Target, a pseudouridylate synthase from Bacteroidota (possibly a single domain of it): MSMDFERLDIKRLIPQQEPFVMVGILHFCDEATTRTSFTIEGDNIFVDNGVFMQAGILENVAQTCAVRQGFLTINQPVRLGFIGAINDFCFSGYLPQVGDTIHTEIDVTAEIGNIIMMEAKVECRQNAIAWGKMKVALME

Starting design, a 67-residue minibinder: LIELRIEFYKLLQEVIDMEAKKNGKGKAKISLELPVPKSNGNLTEEEIKIHEKAFKQAIKKLEKILQ

Folding the sequences together gives this model.
């Protein structure tokens, strides 16, 4: 049975509220893998001179993890999370333009206590623009 | 809380920019460990204070890196 993830209101799955929402659409989610997309709008707080900054890409990755948590625990209150580590996280140097959509995949490699360890890949215009490892700590 | 989060990401972007200058062409590779506060499982107001403390501690670490 296929889940229609795109019908979910992604904002109800995460603790962040505007203007600090950096995920748009959930495309796939299970315990191991989550895929989201996010379209860059001109009034986004991470947009500078028409481009979306790398700090915004990191927040998008962290919020993709938050979306995973919200989806997997949909019958429980949403939990606050923190970036606990960024490891070997690479940026290509390409910055998404206003109007671009970034596509993010996280793959959870371990979940120990309140720490979620993941590998992430972010693409824009079918090219990898950021990739690496992140640890997100959830408040209990 | 929004103001602390914005400050954290502004400093994080400065760290990324510093690394990008070392490599040229805007490419950067970063690794950093950030402080994570321990929750006692208390009410929502306590959770907000813990979140603020985490961002303040993370900001201090980023400022040291940028010195």
């Amino acid at each position: 049975m296929s889940m229609d993830f795109e019908r979910l209101d992604i904002k109800r799955l995460i603790p962040q509220q505007e203007p600090f929402v950096m995920v748009g659409i959930l495309h796939f989610c299970d315990e191991a893998t989550t895929r989201t997309s996010f379209t860059i709008e001109g009034d986004n707080i991470f947009v500078d001179n028409g481009v979306f900054m790398q700090a915004g890409i990191l927040e998008n990755v962290a919020q993709t993890c938050a979306v995973r948590q919200g989806f997997l625990t949909i019958n429980q209150p949403v939990r606050l999370g923190f970036i606990g580590a960024i490891n070997d996280f690479c940026f290509s140097g390409y910055l998404p333009q206003v109007g671009d959509t970034i596509h993010t995949e996280i793959d959870v490699t371990a979940e120990i206590g309140n720490i979620i360890m993941m590998e992430a890949k972010v693409e824009c215009r079918q090219n990898a623009i950021a990739w690496g490892k992140m640890k997100v700590a959830l408040m209990e | 809380l929004i103001e602390l989060r914005i400050e954290f990401y502004k400093l994080l972007q400065e760290v990324i920019d510093m690394e990008a200058k070392k490599n040229g062409k805007g490419k950067a590779k970063i690794s950093l460990e950030l402080p994570v506060p321990k929750s006692n499982g208390n009410l929502t107001e306590e959770e907000i204070k813990i979140h603020e403390k985490a961002f303040k501690q993370a900001i201090k670490k980023l400022e040291k890196i940028l010195q």

The site combined a target strand running from Gly81 to Phe91, a helical face around Gln54, Ala55, Leu58 and Glu59, and loops bearing Phe20, Phe46 and Met139. The binder's first strand paired with the target strand through backbone hydrogen bonds, its first helix lay against the helical face, and its second helix reached target Phe82 and Met139.

All structures and binding changes were computed, and none was confirmed by measurement. Each variant was built on the best design so far, the incumbent, and compared with it.

## Variant 1: Y9K

Tyr9, in the binder's first helix, rested against target Phe46, Ala55 and Glu59 and hydrogen-bonded to Glu59. Y9K yielded a binder predicted to grip the target less firmly than the incumbent, and it was discarded. Lysine formed a salt bridge with Glu59 and still reached Phe46, but lost Ala55. The charge pair probably did not compensate for removing a ring beside Phe46.

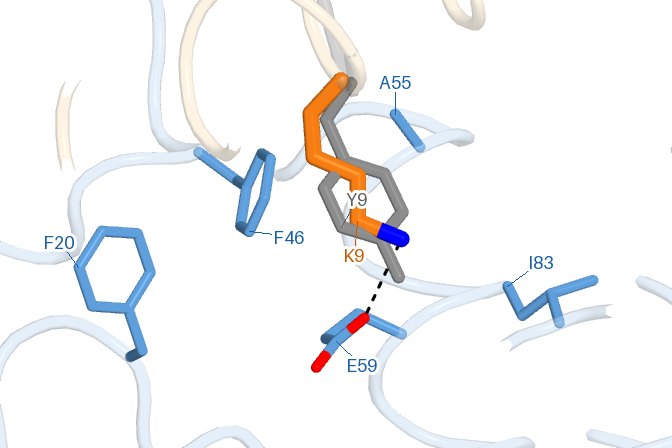
Y9K with target Phe20, Phe46, Ala55 and Glu59, showing the old side chain in gray, the new one in orange and target residues in blue. Only one of the repeated predictions is pictured each time, with dashes for its possible hydrogen bonds; a bond that most other predictions lack is treated as absent in the text.

## Variant 2: P35N

Pro35, in the loop between the binder's strands, had no lasting contact with the target. Predicted binding under P35N was preserved, and the incumbent stayed. Asparagine only grazed target Phe82, apparently too lightly to matter in this background.

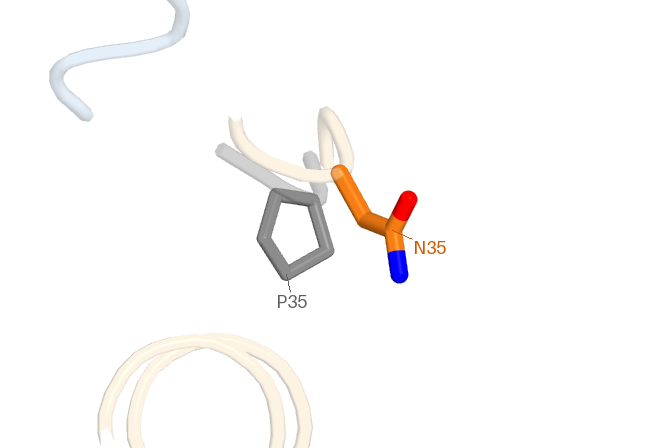
P35N, with no target residue near enough to be drawn.

## Variant 3: K27A

The binder's loop residue Lys27 lay against target Ser92. K27A made for an essentially unchanged binder in the prediction and was not kept. Alanine brushed target Phe91, Ser92 and Gly93, while binder Lys29 gained a salt bridge with target Asp88. Either Lys27 contributed little or the new bridge offset its loss.

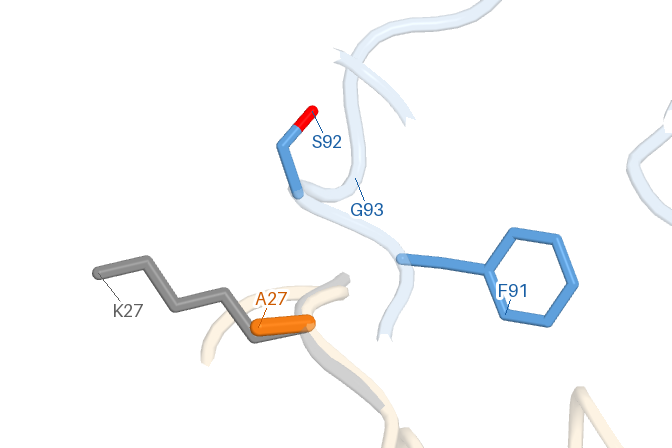
K27A beside target Phe91, Ser92 and Gly93.

## Variant 4: Y9H and K38M

Y9H replaced the tyrosine that touched target Phe46, Ala55 and Glu59, and K38M replaced a second-strand lysine with no stable contact. The pair yielded a binder predicted to grip more firmly, and it became the incumbent.

Histidine kept the Phe46 contact and the hydrogen bond to Glu59, while methionine settled against target Gln69, Gly81, Phe82 and Val136. The binder shifted, gaining a salt bridge from its Arg5 to target Glu59 and losing hydrogen bonds to target Gly84 and Asp88. Filling a largely nonpolar patch was a plausible source of the gain, but neither substitution was tested alone.

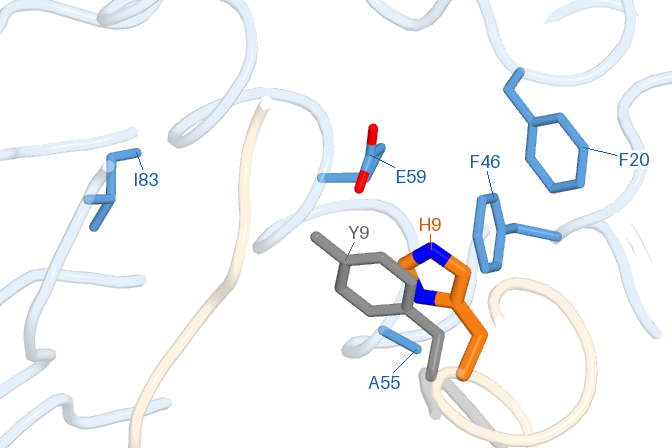
Y9H among target Phe20, Phe46, Ala55 and Glu59.

## Variant 5: Q13N

Gln13, in the binder's first helix, touched target Met53 and Ala55 and hydrogen-bonded to the Gln54 side chain and the backbone of Gln54 and Ala55. Modelled binding under Q13N was impaired, so glutamine stayed. Asparagine retained only the interactions with Ala55. Being one methylene shorter, it probably could not carry its amide far enough to engage Gln54 as well.

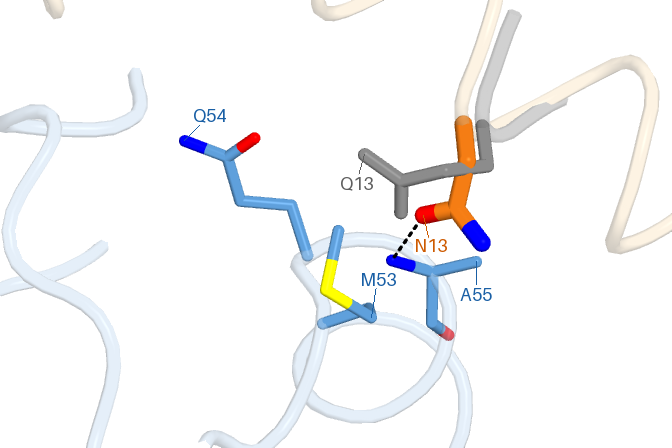
Q13N next to target Met53, Gln54 and Ala55.

## Variant 6: M38R

Binder Met38 sat against target Gln69, Gly81, Phe82 and Val136. M38R made for a worse predicted binder and was dropped. Arginine kept Gln69 and Gly81 but lost the hydrophobic partners Phe82 and Val136, suggesting that this patch preferred a nonpolar side chain to a long, charged one.

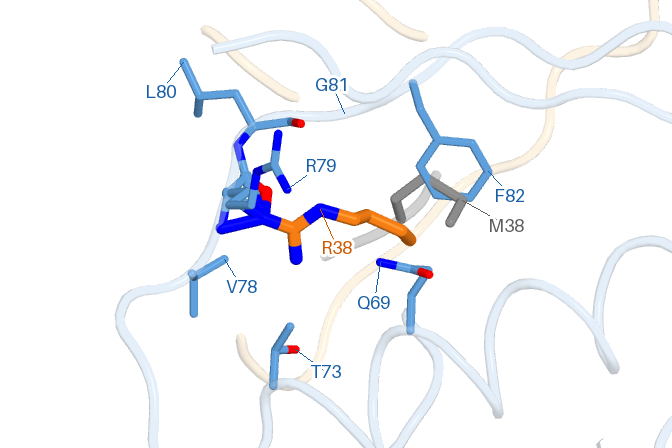
M38R near target Gln69, Leu80, Gly81 and Phe82.

## Variant 7: H51F

His51, in the binder's second helix, had touched target Phe82 at the start but made no persistent contact in the incumbent. H51F yielded a binder expected to hold the target more firmly, and it was carried forward. Phenylalanine nestled against target Leu80, Phe82 and Met139, a greasy surface that likely suited it better than the polar imidazole. The hydrogen bonds to target Gly84 and Asp88 also returned, as did the contact between binder Pro37 and target Phe82.

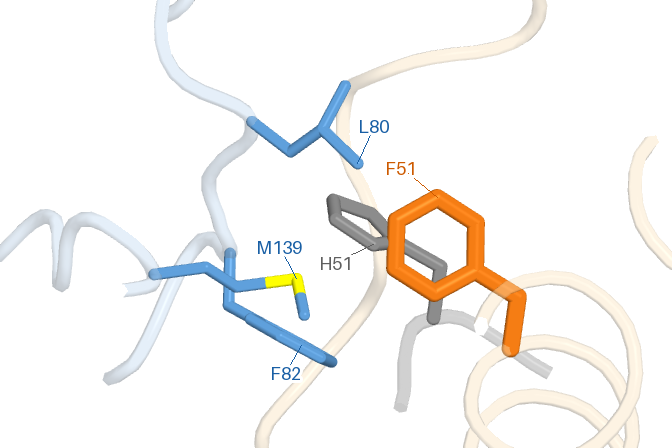
H51F with target Leu80, Phe82 and Met139.

## Variant 8: I30F

Ile30, in the binder's first strand, touched target Ile86 and Phe91 and paired with the backbone of Asp88 and Phe89. Computed binding under I30F was impaired, and isoleucine was retained. The ring added contacts with target Leu58 and Phe89, but the backbone bond to Asp88 disappeared, as did that between binder Leu34 and target Gly84. The extra bulk seemed to loosen the strand pairing.

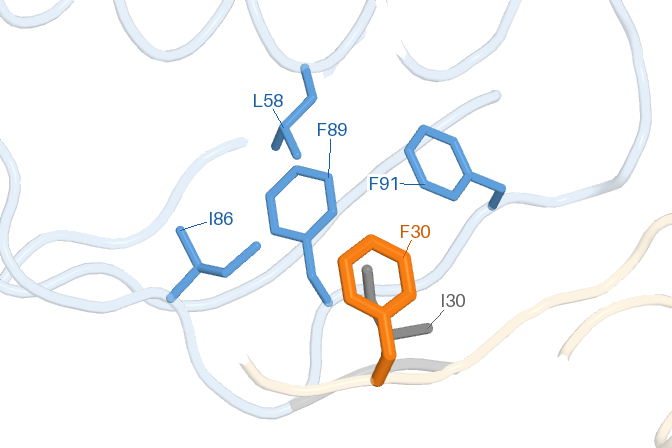
I30F among target Leu58, Ile86, Phe89 and Phe91.

## Variant 9: I2L and G26Y

Binder Ile2, in the first helix, leaned on target Phe20, and binder Gly26, in a loop, skimmed target Phe91, Ser92 and Gly93. Together, I2L and G26Y made for a worse binder in the model and were rejected. Leucine reached target Pro19 as well as Phe20, and tyrosine lay on Gly93, but hydrogen bonds to target Gln16 and Asp88 were lost elsewhere. Replacing glycine may have strained the loop, although the two effects were not separated.

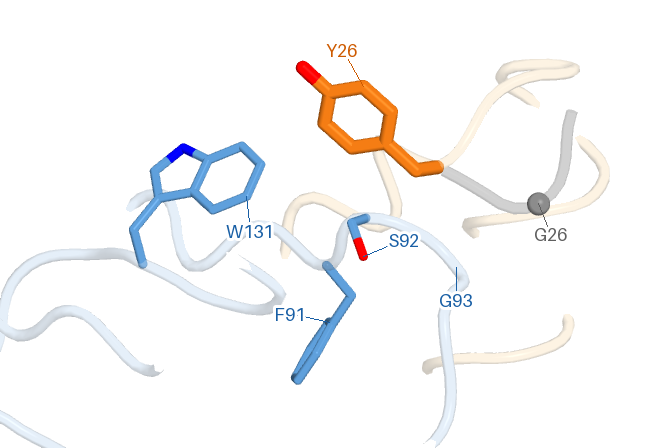
G26Y near target Phe91, Ser92, Gly93 and Trp131.

## Variant 10: N40Y and L43A

In the loop before the binder's second helix, Asn40 touched target Gln17 and Phe20 and hydrogen-bonded to the Gln17 backbone, while binder Leu43 covered target Leu80. N40Y with L43A yielded a binder predicted to grip far less firmly, and neither was kept. Tyrosine only grazed target Pro15 and Leu80, and alanine scarcely reached Leu80. The loop had lost both polar and hydrophobic anchoring, and either loss could have mattered.

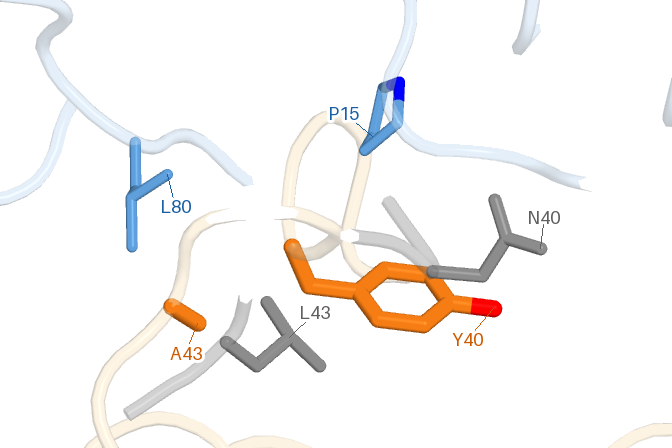
N40Y and L43A near target Pro15 and Leu80, with the old binder laid onto the new pose.

## Variant 11: E33Q

Glu33, in the binder's first strand, made only glancing contact with target Gly84, Ala85 and Asn87. Predicted binding under E33Q was impaired, so the incumbent stood. Glutamine still brushed Gly84 and Ala85, and this small local difference did not explain the result. Farther away, some packing was gained while hydrogen bonds to target Gln16 and Asp88 were lost.

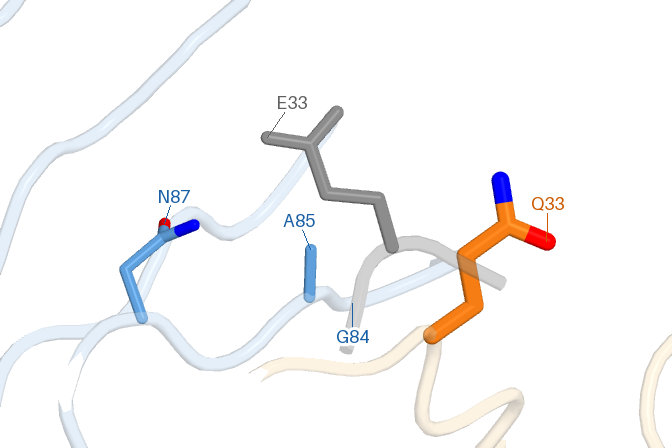
E33Q beside target Gly84, Ala85 and Asn87.

## Variant 12: G26A

Binder Gly26 lay lightly against target Phe91, Ser92 and Gly93. G26A made for a worse predicted binder and was set aside. Alanine skimmed only Gly93, and the hydrogen bonds to target Gln16 and Asp88 again disappeared. Together with variant 9, this suggested that the turn into the first strand needed a backbone shape best adopted by glycine.

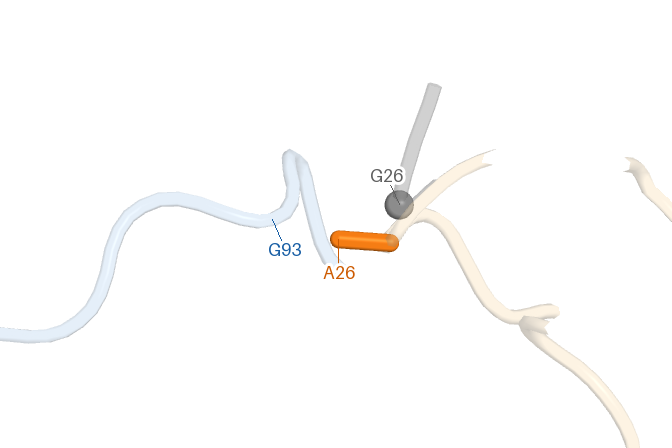
G26A next to target Gly93.

## Variant 13: N40D

Binder Asn40 contacted target Gln17 and Phe20, with a hydrogen bond to the Gln17 backbone. N40D yielded a binder computed to grip more firmly, and it became the incumbent. Aspartate kept that bond, rested against target Gln16 and added a backbone-to-backbone bond with target Pro15. A carboxylate is a good acceptor for backbone NH groups, which may have seated the loop more closely without adding bulk.

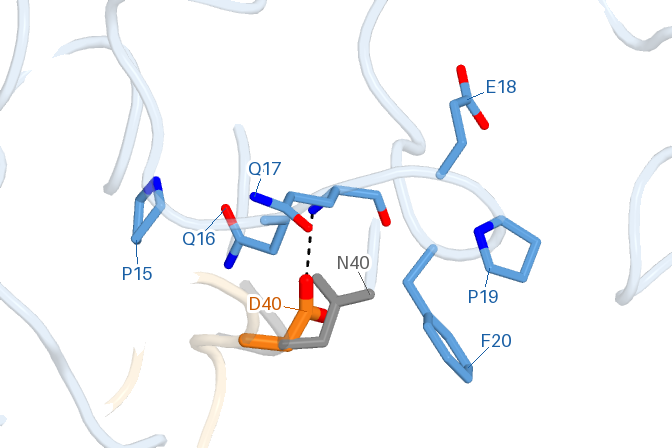
N40D along the target loop from Pro15 to Phe20.

## Variant 14: V36I, M38F and G41A

Binder Val36 paired with and leaned on target Ile83. Binder Met38 sat among target Ala62, Gly81, Phe82, Ile83 and Val136, and binder Gly41 grazed target Pro15 and Gln17. Modelled binding under V36I, M38F and G41A was impaired, and all were dropped.

Isoleucine reproduced valine's contacts, and alanine engaged target Pro15, Gln16 and Gln17. Phenylalanine reached target Ala66 but lost Ala62 and Ile83. A rigid ring may have fitted the pocket less well than flexible methionine, though no substitution could be blamed individually.

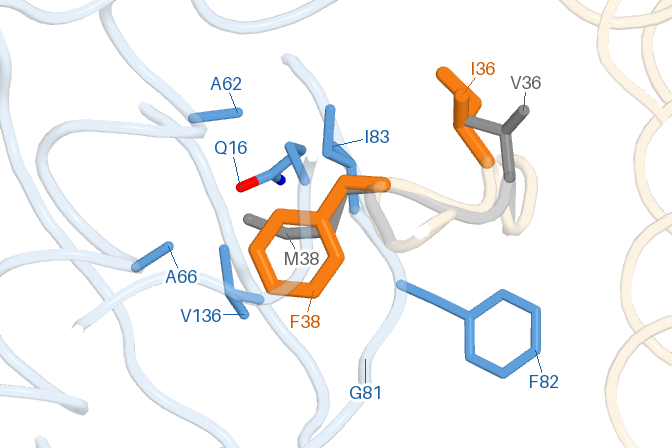
M38F and V36I among target Ala62, Ala66, Phe82, Ile83 and Val136.

## Variant 15: V36A

Val36, in the binder's second strand, held target Ile83 through both its backbone and its side chain. V36A made for a far worse binder in the prediction, and the incumbent stayed. Alanine kept the backbone bond but lost the packing. Hydrogen bonds from binder Ser39 to target Gly81 and from binder Asp40 to target Pro15 also vanished, so in this background valine may have helped position the following loop.

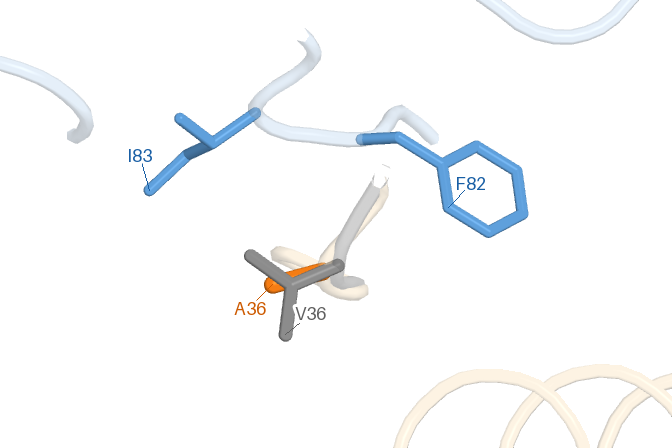
V36A beside target Phe82 and Ile83.

## Variant 16: P35N, V36A and S39G

Binder Pro35 skimmed target Phe82, Ile83 and Gly84, and binder Val36 held target Ile83. Binder Ser39 touched target Pro15 and Leu80 and hydrogen-bonded to the Gly81 backbone. P35N, V36A and S39G together yielded a binder predicted to grip more firmly, and all were carried forward.

Asparagine lay against Phe82, alanine kept only the backbone bond, and glycine made little contact. Binder Ile50 and Ala54 gained contacts with target Met139 and Phe82, respectively, although some interactions were lost, including binder Arg5's salt bridge.

P35N alone had been neutral in the starting design, and V36A alone strongly unfavorable. Glycine may have let the segment settle differently around the smaller alanine, but S39G was never isolated, so the gain belonged to the combination.

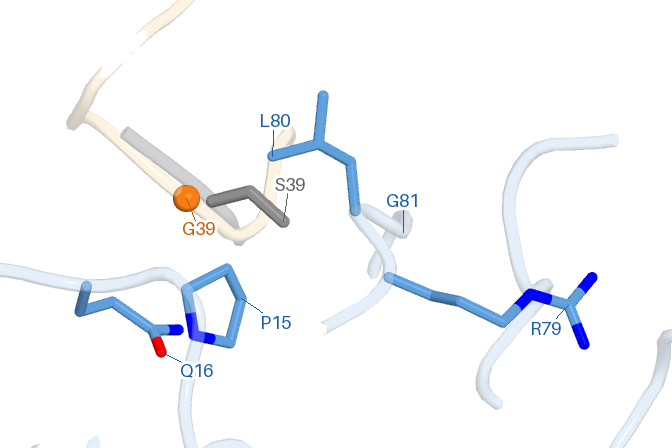
S39G near target Pro15, Gln16, Leu80 and Gly81.

## Variant 17: N35R, A36E and D40Y

Binder Asn35 touched target Phe82, binder Ala36 paired with target Ile83, and binder Asp40 engaged target Pro15, Gln16, Gln17 and Phe20. Predicted binding under N35R, A36E and D40Y was severely impaired, and the variant was rejected. Arginine still reached Phe82, but neither glutamate nor tyrosine held a stable contact. A charge beside hydrophobic Ile83 and a bulky ring at the loop anchor were both plausible causes.

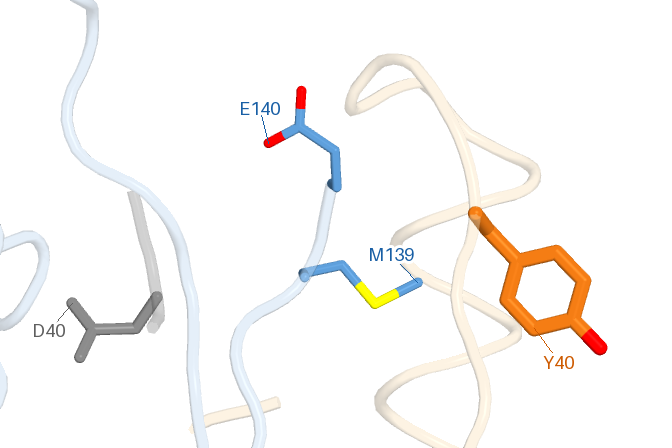
D40Y with target Met139 and Glu140, the old binder laid onto the new pose.

## The final design

The best design was variant 16, predicted to bind far better than the start, with a confidently modelled interface. It carried Y9H, P35N, V36A, K38M, S39G, N40D and H51F.

Final sequence: LIELRIEFHKLLQEVIDMEAKKNGKGKAKISLELNAPMGDGNLTEEEIKIFEKAFKQAIKKLEKILQ

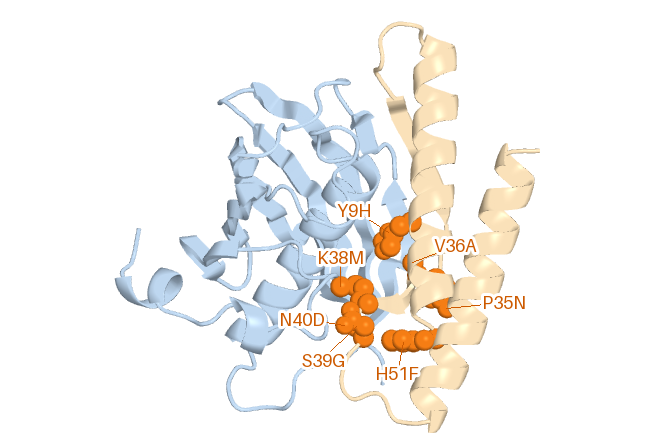
The final complex, with the target in pale blue, the binder in pale orange and side chains that differ from the start as orange spheres.

## What this target wanted from a binder

The predictions favored backbone pairing along target Gly81 to Phe91, supplied by binder residues 28 to 38, with hydrophobic side chains fitted alongside. Isoleucine suited binder position 30, against target Ile86 and Phe91. Flexible, nonpolar methionine suited position 38, among target Ala62, Phe82, Ile83 and Val136. Phenylalanine suited position 51, over target Leu80, Phe82 and Met139.

The favored polar anchors were glutamine at binder position 13, long enough to reach target Gln54, and compact aspartate at 40, against target Pro15 to Gln17. The preferred designs also kept a ring at binder position 9, beside target Phe46, along with glycine at 26 and, for unclear reasons, glutamate at 33.

The predictions argued against positive charge at binder positions 9 and 38, a shorter amide at 13 and extra bulk at 30. Tyrosine at 40, phenylalanine at 38 and glutamate at 36 were suspect, though seen only in combinations. Alanine at 36 was favored only alongside asparagine at 35 and glycine at 39, so that stretch of the binder was best judged as a unit.